# A minibinder against a YhcH/YjgK/YiaL family protein

The starting design, a 67-residue minibinder, lay with two helices against a YhcH/YjgK/YiaL family protein from Pseudobutyrivibrio. All structures and binding effects described here were computed, not measured.

Target sequence: MKTINDIDARIERVSKMLLAGEYEDVPSGILADGTPYRISEYETKDAKDCIIESHRNHIDVQFVISGSEWINLYAGSGLTSVGEYNAEADAEFWQDGIIESRTIMRPGSIMVIKENVPHMGCVQIDGPEKVKKLVCKIEA

Starting binder: REYRPFEIDEPEYVLQALVAILRRRGLDAYLEDGVLMLEITEEYKGMSDEEILEMAREKIRRFYESR

Predicted complex (target, then binder):
């Protein structure tokens, strides 16, 4: 059984490792504490072409290595559904929702996105920009 | 209204992500047993099935790139 303090401590350790550059520059890897991560490279795009998604069973720790993008976080209500939760992907996708906050992620930025929080990344700031981003998935 | 079916060899969650994008762009779309069902509005009537599939595959490719 995991407590809230155990999860918060893991998030803090992961964040410190990422800020210190303690990861391999590979598409898929594992941090020193056993936390899996993925690194992706993509171009930002118009928000209408981006994905609103939420995850029921994991927490994202997102870390921008290079480039910049908007990330939108959405309210937990007022979402427009497109289908049912997909357990294999631990993902649910949404057509639209109510933006609760927006922020620009820049190199060195970390954002922690808790389970069930709908979010949209990859959003362009001033047109398409190449972004390299690391995402850790922490089981909630 | 009349829906055209498009078979795309991708996992259902990927097709759900595609439906989300299409709907946000104003297209009436849904999945029926893993088949993309798309209402072809006036603005898309000039596109062949192949052109629509190419658009869908491009959006799917970009989805994978950000994963």
């Amino acid at each position: 059984m995991k407590t809230i303090n155990d999860i918060d401590a893991r998030i803090e350790r992961v964040s410190k490792m990422l800020l210190a550059g303690e990861y391999e520059d590979v598409p898929s890897g594992i941090l020193a504490d056993g936390t899996p991560y993925r690194i992706s490279e993509y171009e930002t795009k118009d928000a209408k072409d981006c994905i609103i998604e939420s995850h029921r069973n994991h927490i994202d720790v997102q870390f921008v290595i290079s480039g910049s993008e908007w990330i939108n976080l959405y309210a937990g209500s007022g979402l427009t559904s497109v289908g049912e939760y997909n357990a294999e992907a631990d993902a649910e996708f949404w057509q639209d929702g109510i933006i609760e906050s927006r922020t620009i992620m820049r190199p060195g930025s970390i954002m922690v996105i808790k389970e069930n929080v709908p979010h949209m990344g990859c959003v362009q700031i001033d047109g398409p920009e190449k972004v390299k981003k690391l995402v850790c998935k922490i089981e909630a | 209204r009349e829906y055209r079916p498009f078979e795309i060899d991708e996992p259902e969650y990927v097709l759900q992500a595609l439906v989300a994008i299409l709907r946000r762009r104003g297209l009436d779309a849904y999945l029926e047993d893993g088949v993309l069902m798309l209402e072809i509005t006036e603005e898309y009537k000039g596109m062949s099935d192949e052109e629509i599939l190419e658009m869908a595959r491009e959006k799917i490719r970009r989805f994978y790139e950000s994963r």

Helix 1 covered the target's Ile51, Val82 and Phe93 and reached its Lys48 and Gln95. Helix 2 shared that hydrophobic patch and extended to the target's Tyr42 and Lys45. Each helix formed a salt bridge with target Asp49.

## The two helical faces

Gln16→Tyr + Arg24→Asn + Arg62→Tyr was predicted to improve binding and became the running best. Tyr16 traded a hydrogen bond for packing against target Val82 and Gly83, while Asn24 kept only the bond to target Cys50 from arginine's backbone network. Tyr62 removed a positive charge beside target Lys45 and bonded to the Glu43 backbone, a plausible benefit that was not isolated.

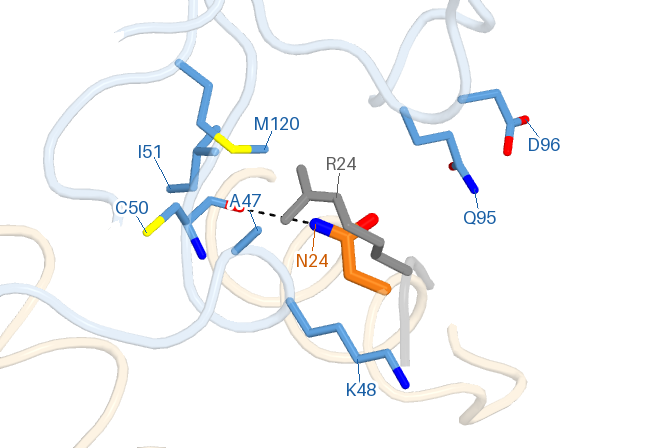
Arg24→Asn, old side chain gray and new orange, with target residues including Lys48, Cys50 and Gln95 in blue. Here and below, any dashes link polar atoms that lie close in one sampled model; only those that persist from model to model count as bonds in the text.

Asn24→Glu + Glu65→Lys was expected to reduce affinity sharply. Asn24 had bonded to the target's Cys50 backbone, whereas Glu65 had only grazed the surface. The variant could not be placed reliably, so no new contacts explained the loss.

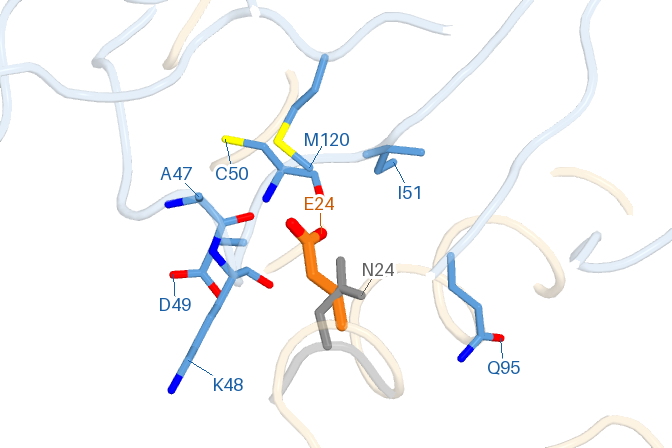
Asn24→Glu, overlaid on the earlier pose, near target Lys48, Asp49 and Cys50.

Tyr13→Trp + Leu27→Ala outperformed the running best in silico and was kept. Trp13 met the same target residues as tyrosine, Asn86, Ala89 and Phe93, and its larger ring may have covered them better. Position 27 had no lasting target contact either way, though an indirect contribution remained possible.

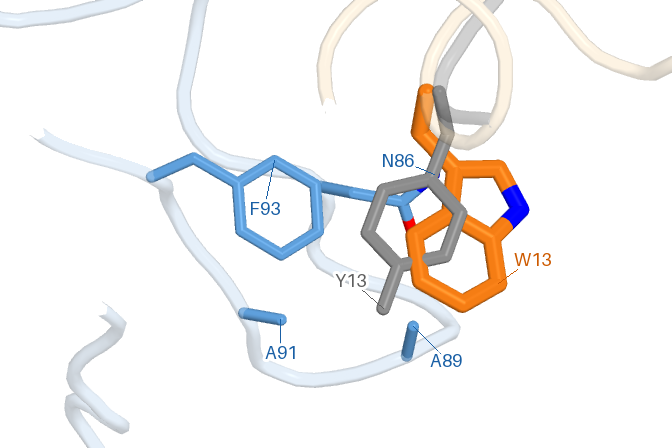
Tyr13→Trp beside target Asn86, Ala89 and Phe93.

Ala17→Glu + Glu58→Gln + Phe63→Leu was a far poorer predicted binder. No dependable pose emerged. Binder Ala17 and Phe63 had both rested on target Phe93, so adding a charge and removing a ring may have disrupted the hydrophobic patch.

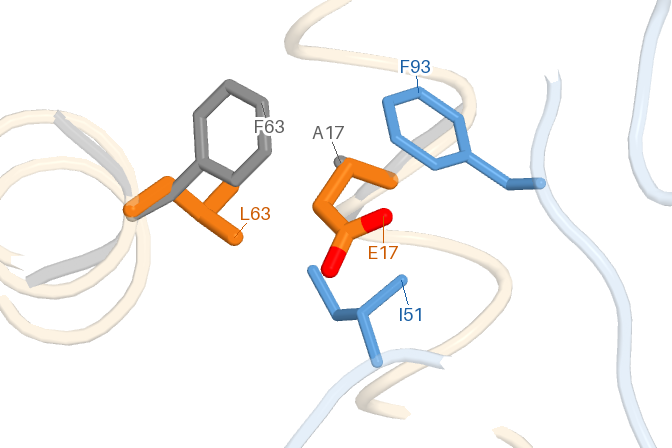
Ala17→Glu + Phe63→Leu, overlaid on the earlier pose, with target Ile51 and Phe93.

## Around the target's Lys45, Asp49 and Ile51

With Ala56→Leu + Lys59→Arg, predicted binding was improved, and both replacements were carried forward. Arg59 preserved lysine's salt bridge to target Asp49, against which binder Arg25 now also packed. Arginine's broad charged group may have suited the carboxylate, or Leu56, outside the interface, may have steadied the binder.

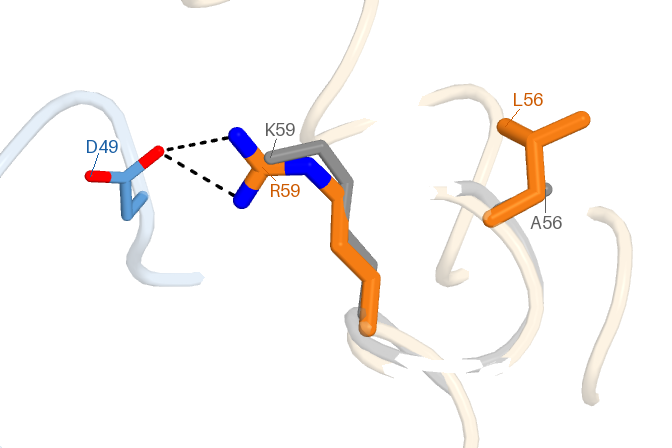
Ala56→Leu + Lys59→Arg, shown with target Asp49.

Ala17→Leu + Tyr62→Asp + Phe63→Val was predicted to impair binding severely. Leu17 reached target Ile51 and Asp62 paired with target Lys45, but helix 2 lost its aromatic packing on target Tyr42 and Phe93. Binder Tyr16 and Val19 also left target Val82. The gains apparently could not repay the lost packing.

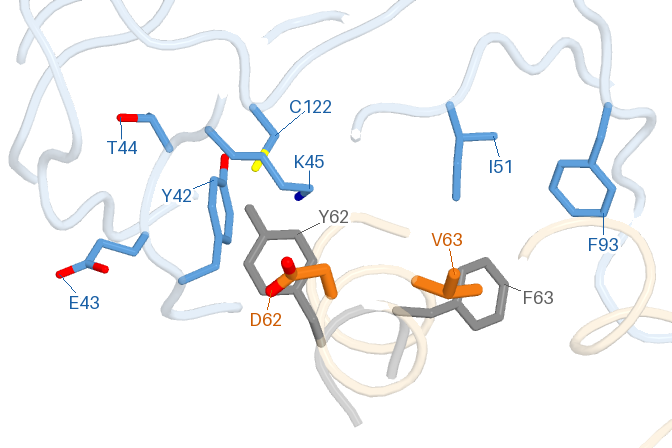
Tyr62→Asp + Phe63→Val near target Tyr42, Lys45, Ile51 and Phe93.

Ile21→Asp + Ser66→Tyr underperformed by a wide margin in silico. Its placement was uncertain, leaving only the old contacts as clues. Ile21 had lain against target Asp49 and Ile51, an unpromising site for a negative charge, and tyrosine may have been too bulky where Ser66 met target Tyr42.

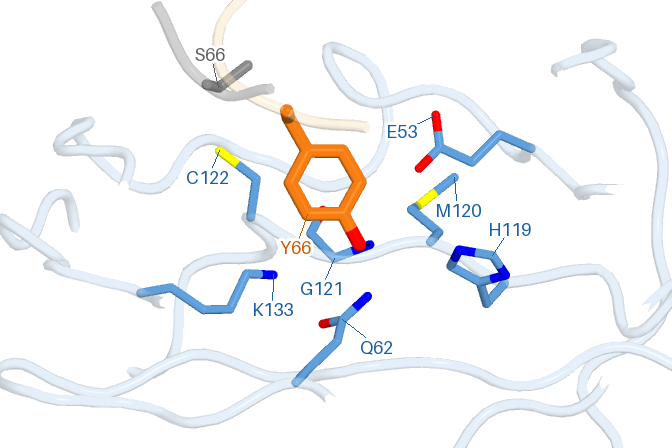
Ser66→Tyr with target residues including Glu53, His119 and Cys122.

Ile21→Leu + Tyr62→Gly was expected to reduce affinity greatly. Leu21 retained contact with target Asp49 and Ile51 and added Cys50, whereas Gly62 gave up the tyrosine's packing and hydrogen bond. Glycine, which also tends to destabilize helices, was the likelier cause.

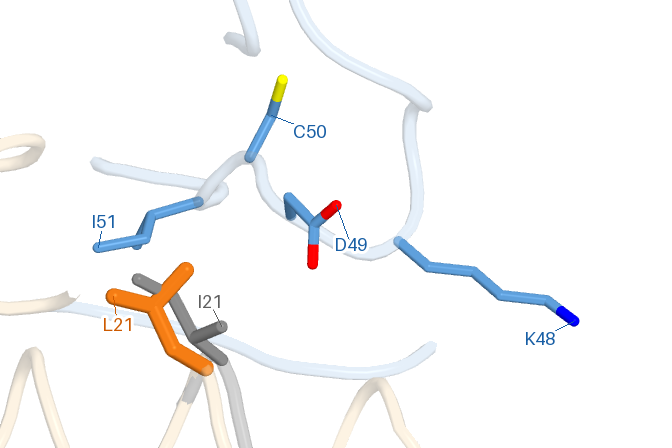
Ile21→Leu beside target Asp49, Cys50 and Ile51.

## Helix 1 at the target's Val82 and Gln95

For Ala20→Val + Arg23→Glu, predicted binding was reduced. Val20 extended from target Val82 to Ile51 and Gln95, while Glu23 still hydrogen-bonded to Gln95 but stopped packing against it. Binder Tyr62 also lost target Tyr42, suggesting that local gains came with a poorer fit elsewhere.

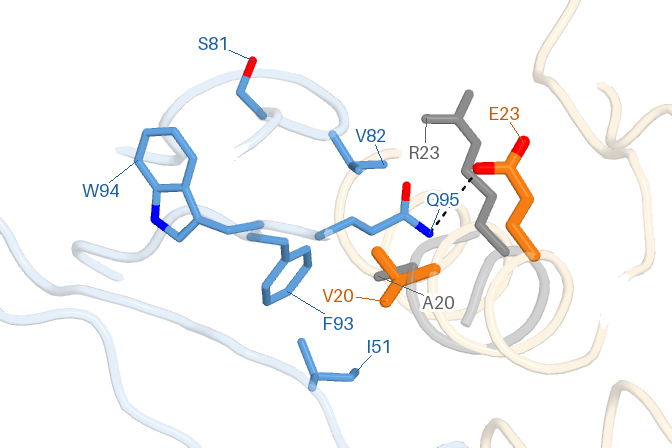
Ala20→Val + Arg23→Glu near target Ile51, Val82 and Gln95.

Ala17→Thr + Val19→Ala gave a poorer predicted binder. Thr17 only brushed target Phe93, Ala19 no longer reached target Val82, and binder Ile21 came away from target Ile51. New hydrogen bonds to target Gln95 seemingly did not make up for this thinner hydrophobic contact.

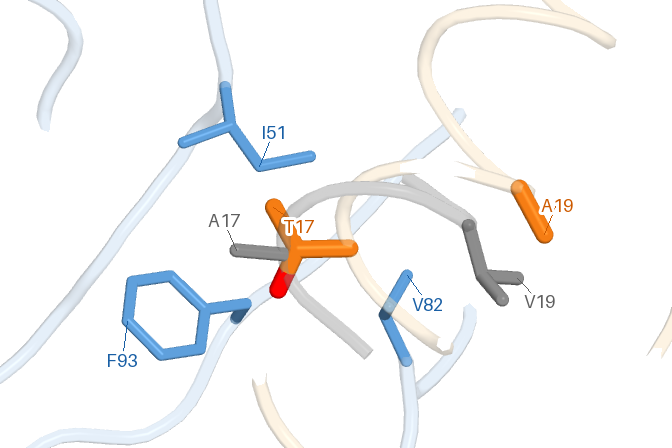
Ala17→Thr + Val19→Ala with target Ile51, Val82 and Phe93.

## The target's Tyr42 strand and the polar rim

Leu18→Ala + Tyr62→Ala + Ser66→Asn was predicted to impair binding strongly. Asn66 stayed against target Tyr42, but Ala62 lost target Tyr42 and Glu43 and scarcely reached Lys45. The missing ring was again a suspect, although shortening Leu18, which had no stable target contact, could have loosened the binder's fold.

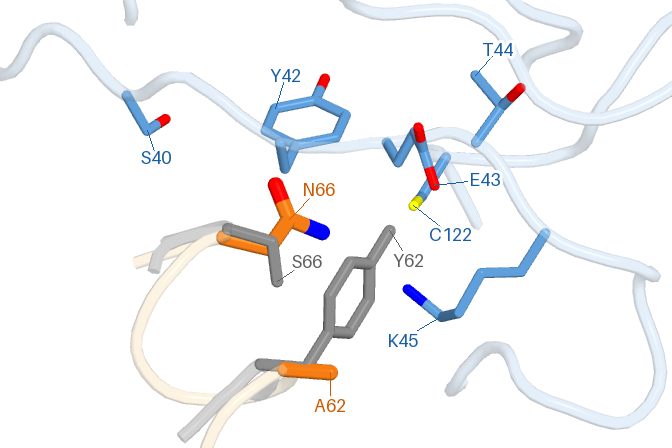
Tyr62→Ala + Ser66→Asn near target Tyr42, Glu43 and Lys45.

Asn24→Arg + Tyr62→Arg, which restored two starting residues, underperformed the running best in silico. Arg24 regained its backbone bonds and formed a salt bridge with target Asp96. Arg62 kept the bond to target Glu43 but lost Tyr42 and put a positive charge beside Lys45, costs that may have outweighed the richer polar network.

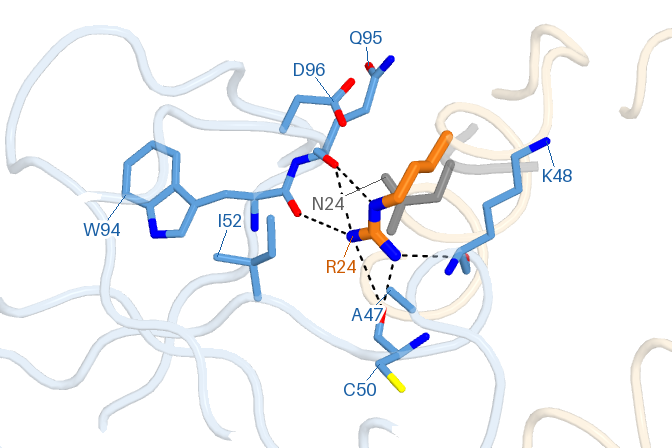
Asn24→Arg among target Lys48, Cys50, Trp94, Gln95 and Asp96.

With Ile21→Lys + Arg25→Tyr, predicted binding was greatly reduced. Both new residues hydrogen-bonded to target Asp49, but position 25 lost its salt bridge there and position 21 lost target Ile51. Hydrogen bonds appeared to be poor substitutes for that charge pair and nonpolar contact.

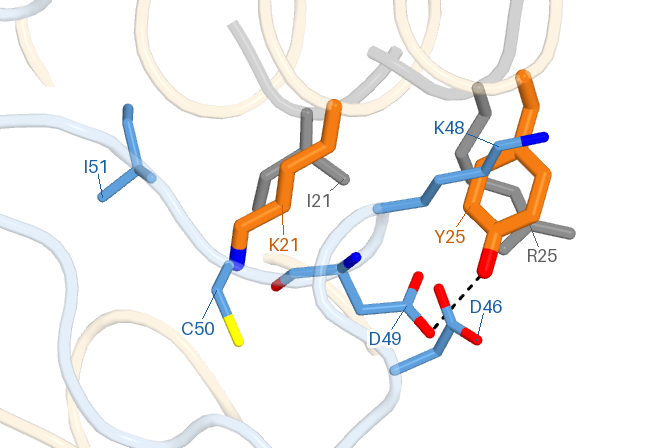
Ile21→Lys + Arg25→Tyr near target Lys48, Asp49 and Ile51.

Arg59→Glu + Arg67→His was expected to reduce affinity. Position 59 switched its salt bridge from target Asp49 to Lys45, and binder Ile21 and Arg25 stopped packing against Asp49. His67 made hydrogen bonds to target Arg38 and Glu53 in place of the Glu53 salt bridge. The target's acidic sites probably preferred positive partners.

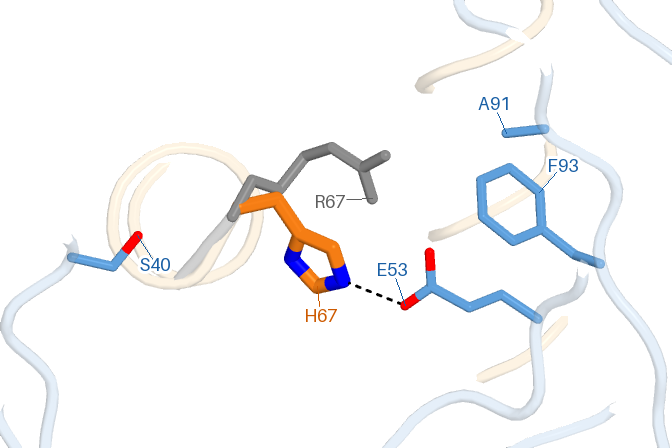
Arg67→His with target Ser40, Glu53 and Phe93.

Tyr62→Phe + Glu65→Ile was a poorer predicted binder. Phe62 lay against target Tyr42, Lys45 and Cys122 but lost the Glu43 backbone bond, while Ile65 gained contacts with target Ser40 and Tyr42. This pointed to a role for the tyrosine hydroxyl, without excluding a cost at position 65.

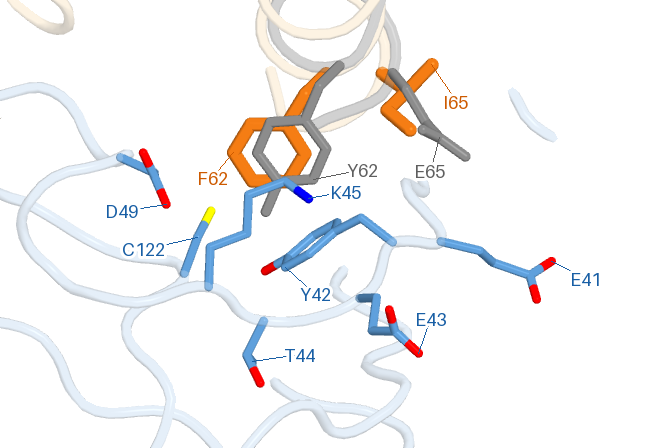
Tyr62→Phe + Glu65→Ile near target Tyr42, Glu43, Lys45 and Cys122.

Arg23→Tyr + Arg67→Asn heavily underperformed in silico. Tyr23 moved its hydrogen bond from target Gln95 to Asp96, and the short, neutral Asn67 hardly reached target Glu53. Losing that salt bridge, along with binder Tyr62's contact with target Tyr42, may have explained the decline.

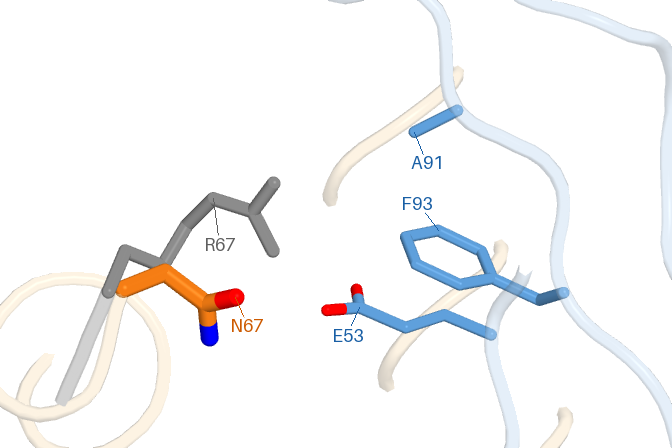
Arg67→Asn with target Glu53, Ala91 and Phe93.

## The whole interface

The overall best design carried Tyr13→Trp + Gln16→Tyr + Arg24→Asn + Leu27→Ala + Ala56→Leu + Lys59→Arg + Arg62→Tyr. It was a far better predicted binder than the starting design, with a confidently modelled interface.

Final binder: REYRPFEIDEPEWVLYALVAILRNRGADAYLEDGVLMLEITEEYKGMSDEEILEMLRERIRYFYESR

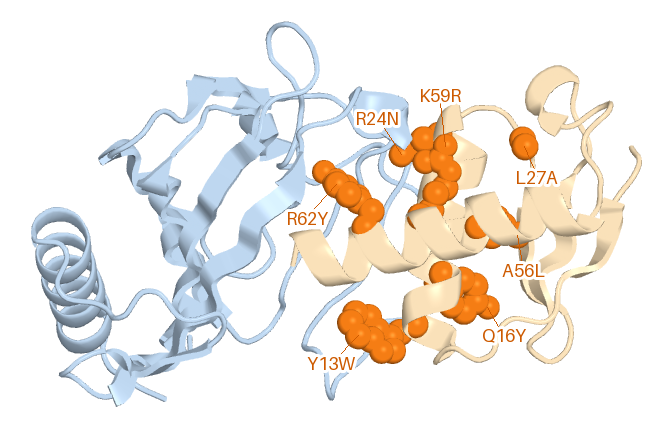
The final complex, with the target pale blue, the binder pale orange and side chains that differ from the start as orange spheres.

Because replacements always came in groups, preferences at single positions remained inferences. The predictions favored broad cover of the target's Ile51, Val82 and Phe93, supplied by aromatic binder residues at 13, 16 and 63, small ones at 17 and 20, and aliphatic ones at 19 and 21. At binder position 62 they favored tyrosine, which combined ring packing with a bond to the target backbone.

Around this center, they favored arginines at binder positions 25 and 59 for target Asp49, at 67 for Glu53 and at 23 for Gln95, with a neutral amide at 24 and serine at 66. They argued against putting charge into the hydrophobic patch, stripping the rings from 62 or 63, and trading existing packing or salt bridges for extra hydrogen bonds.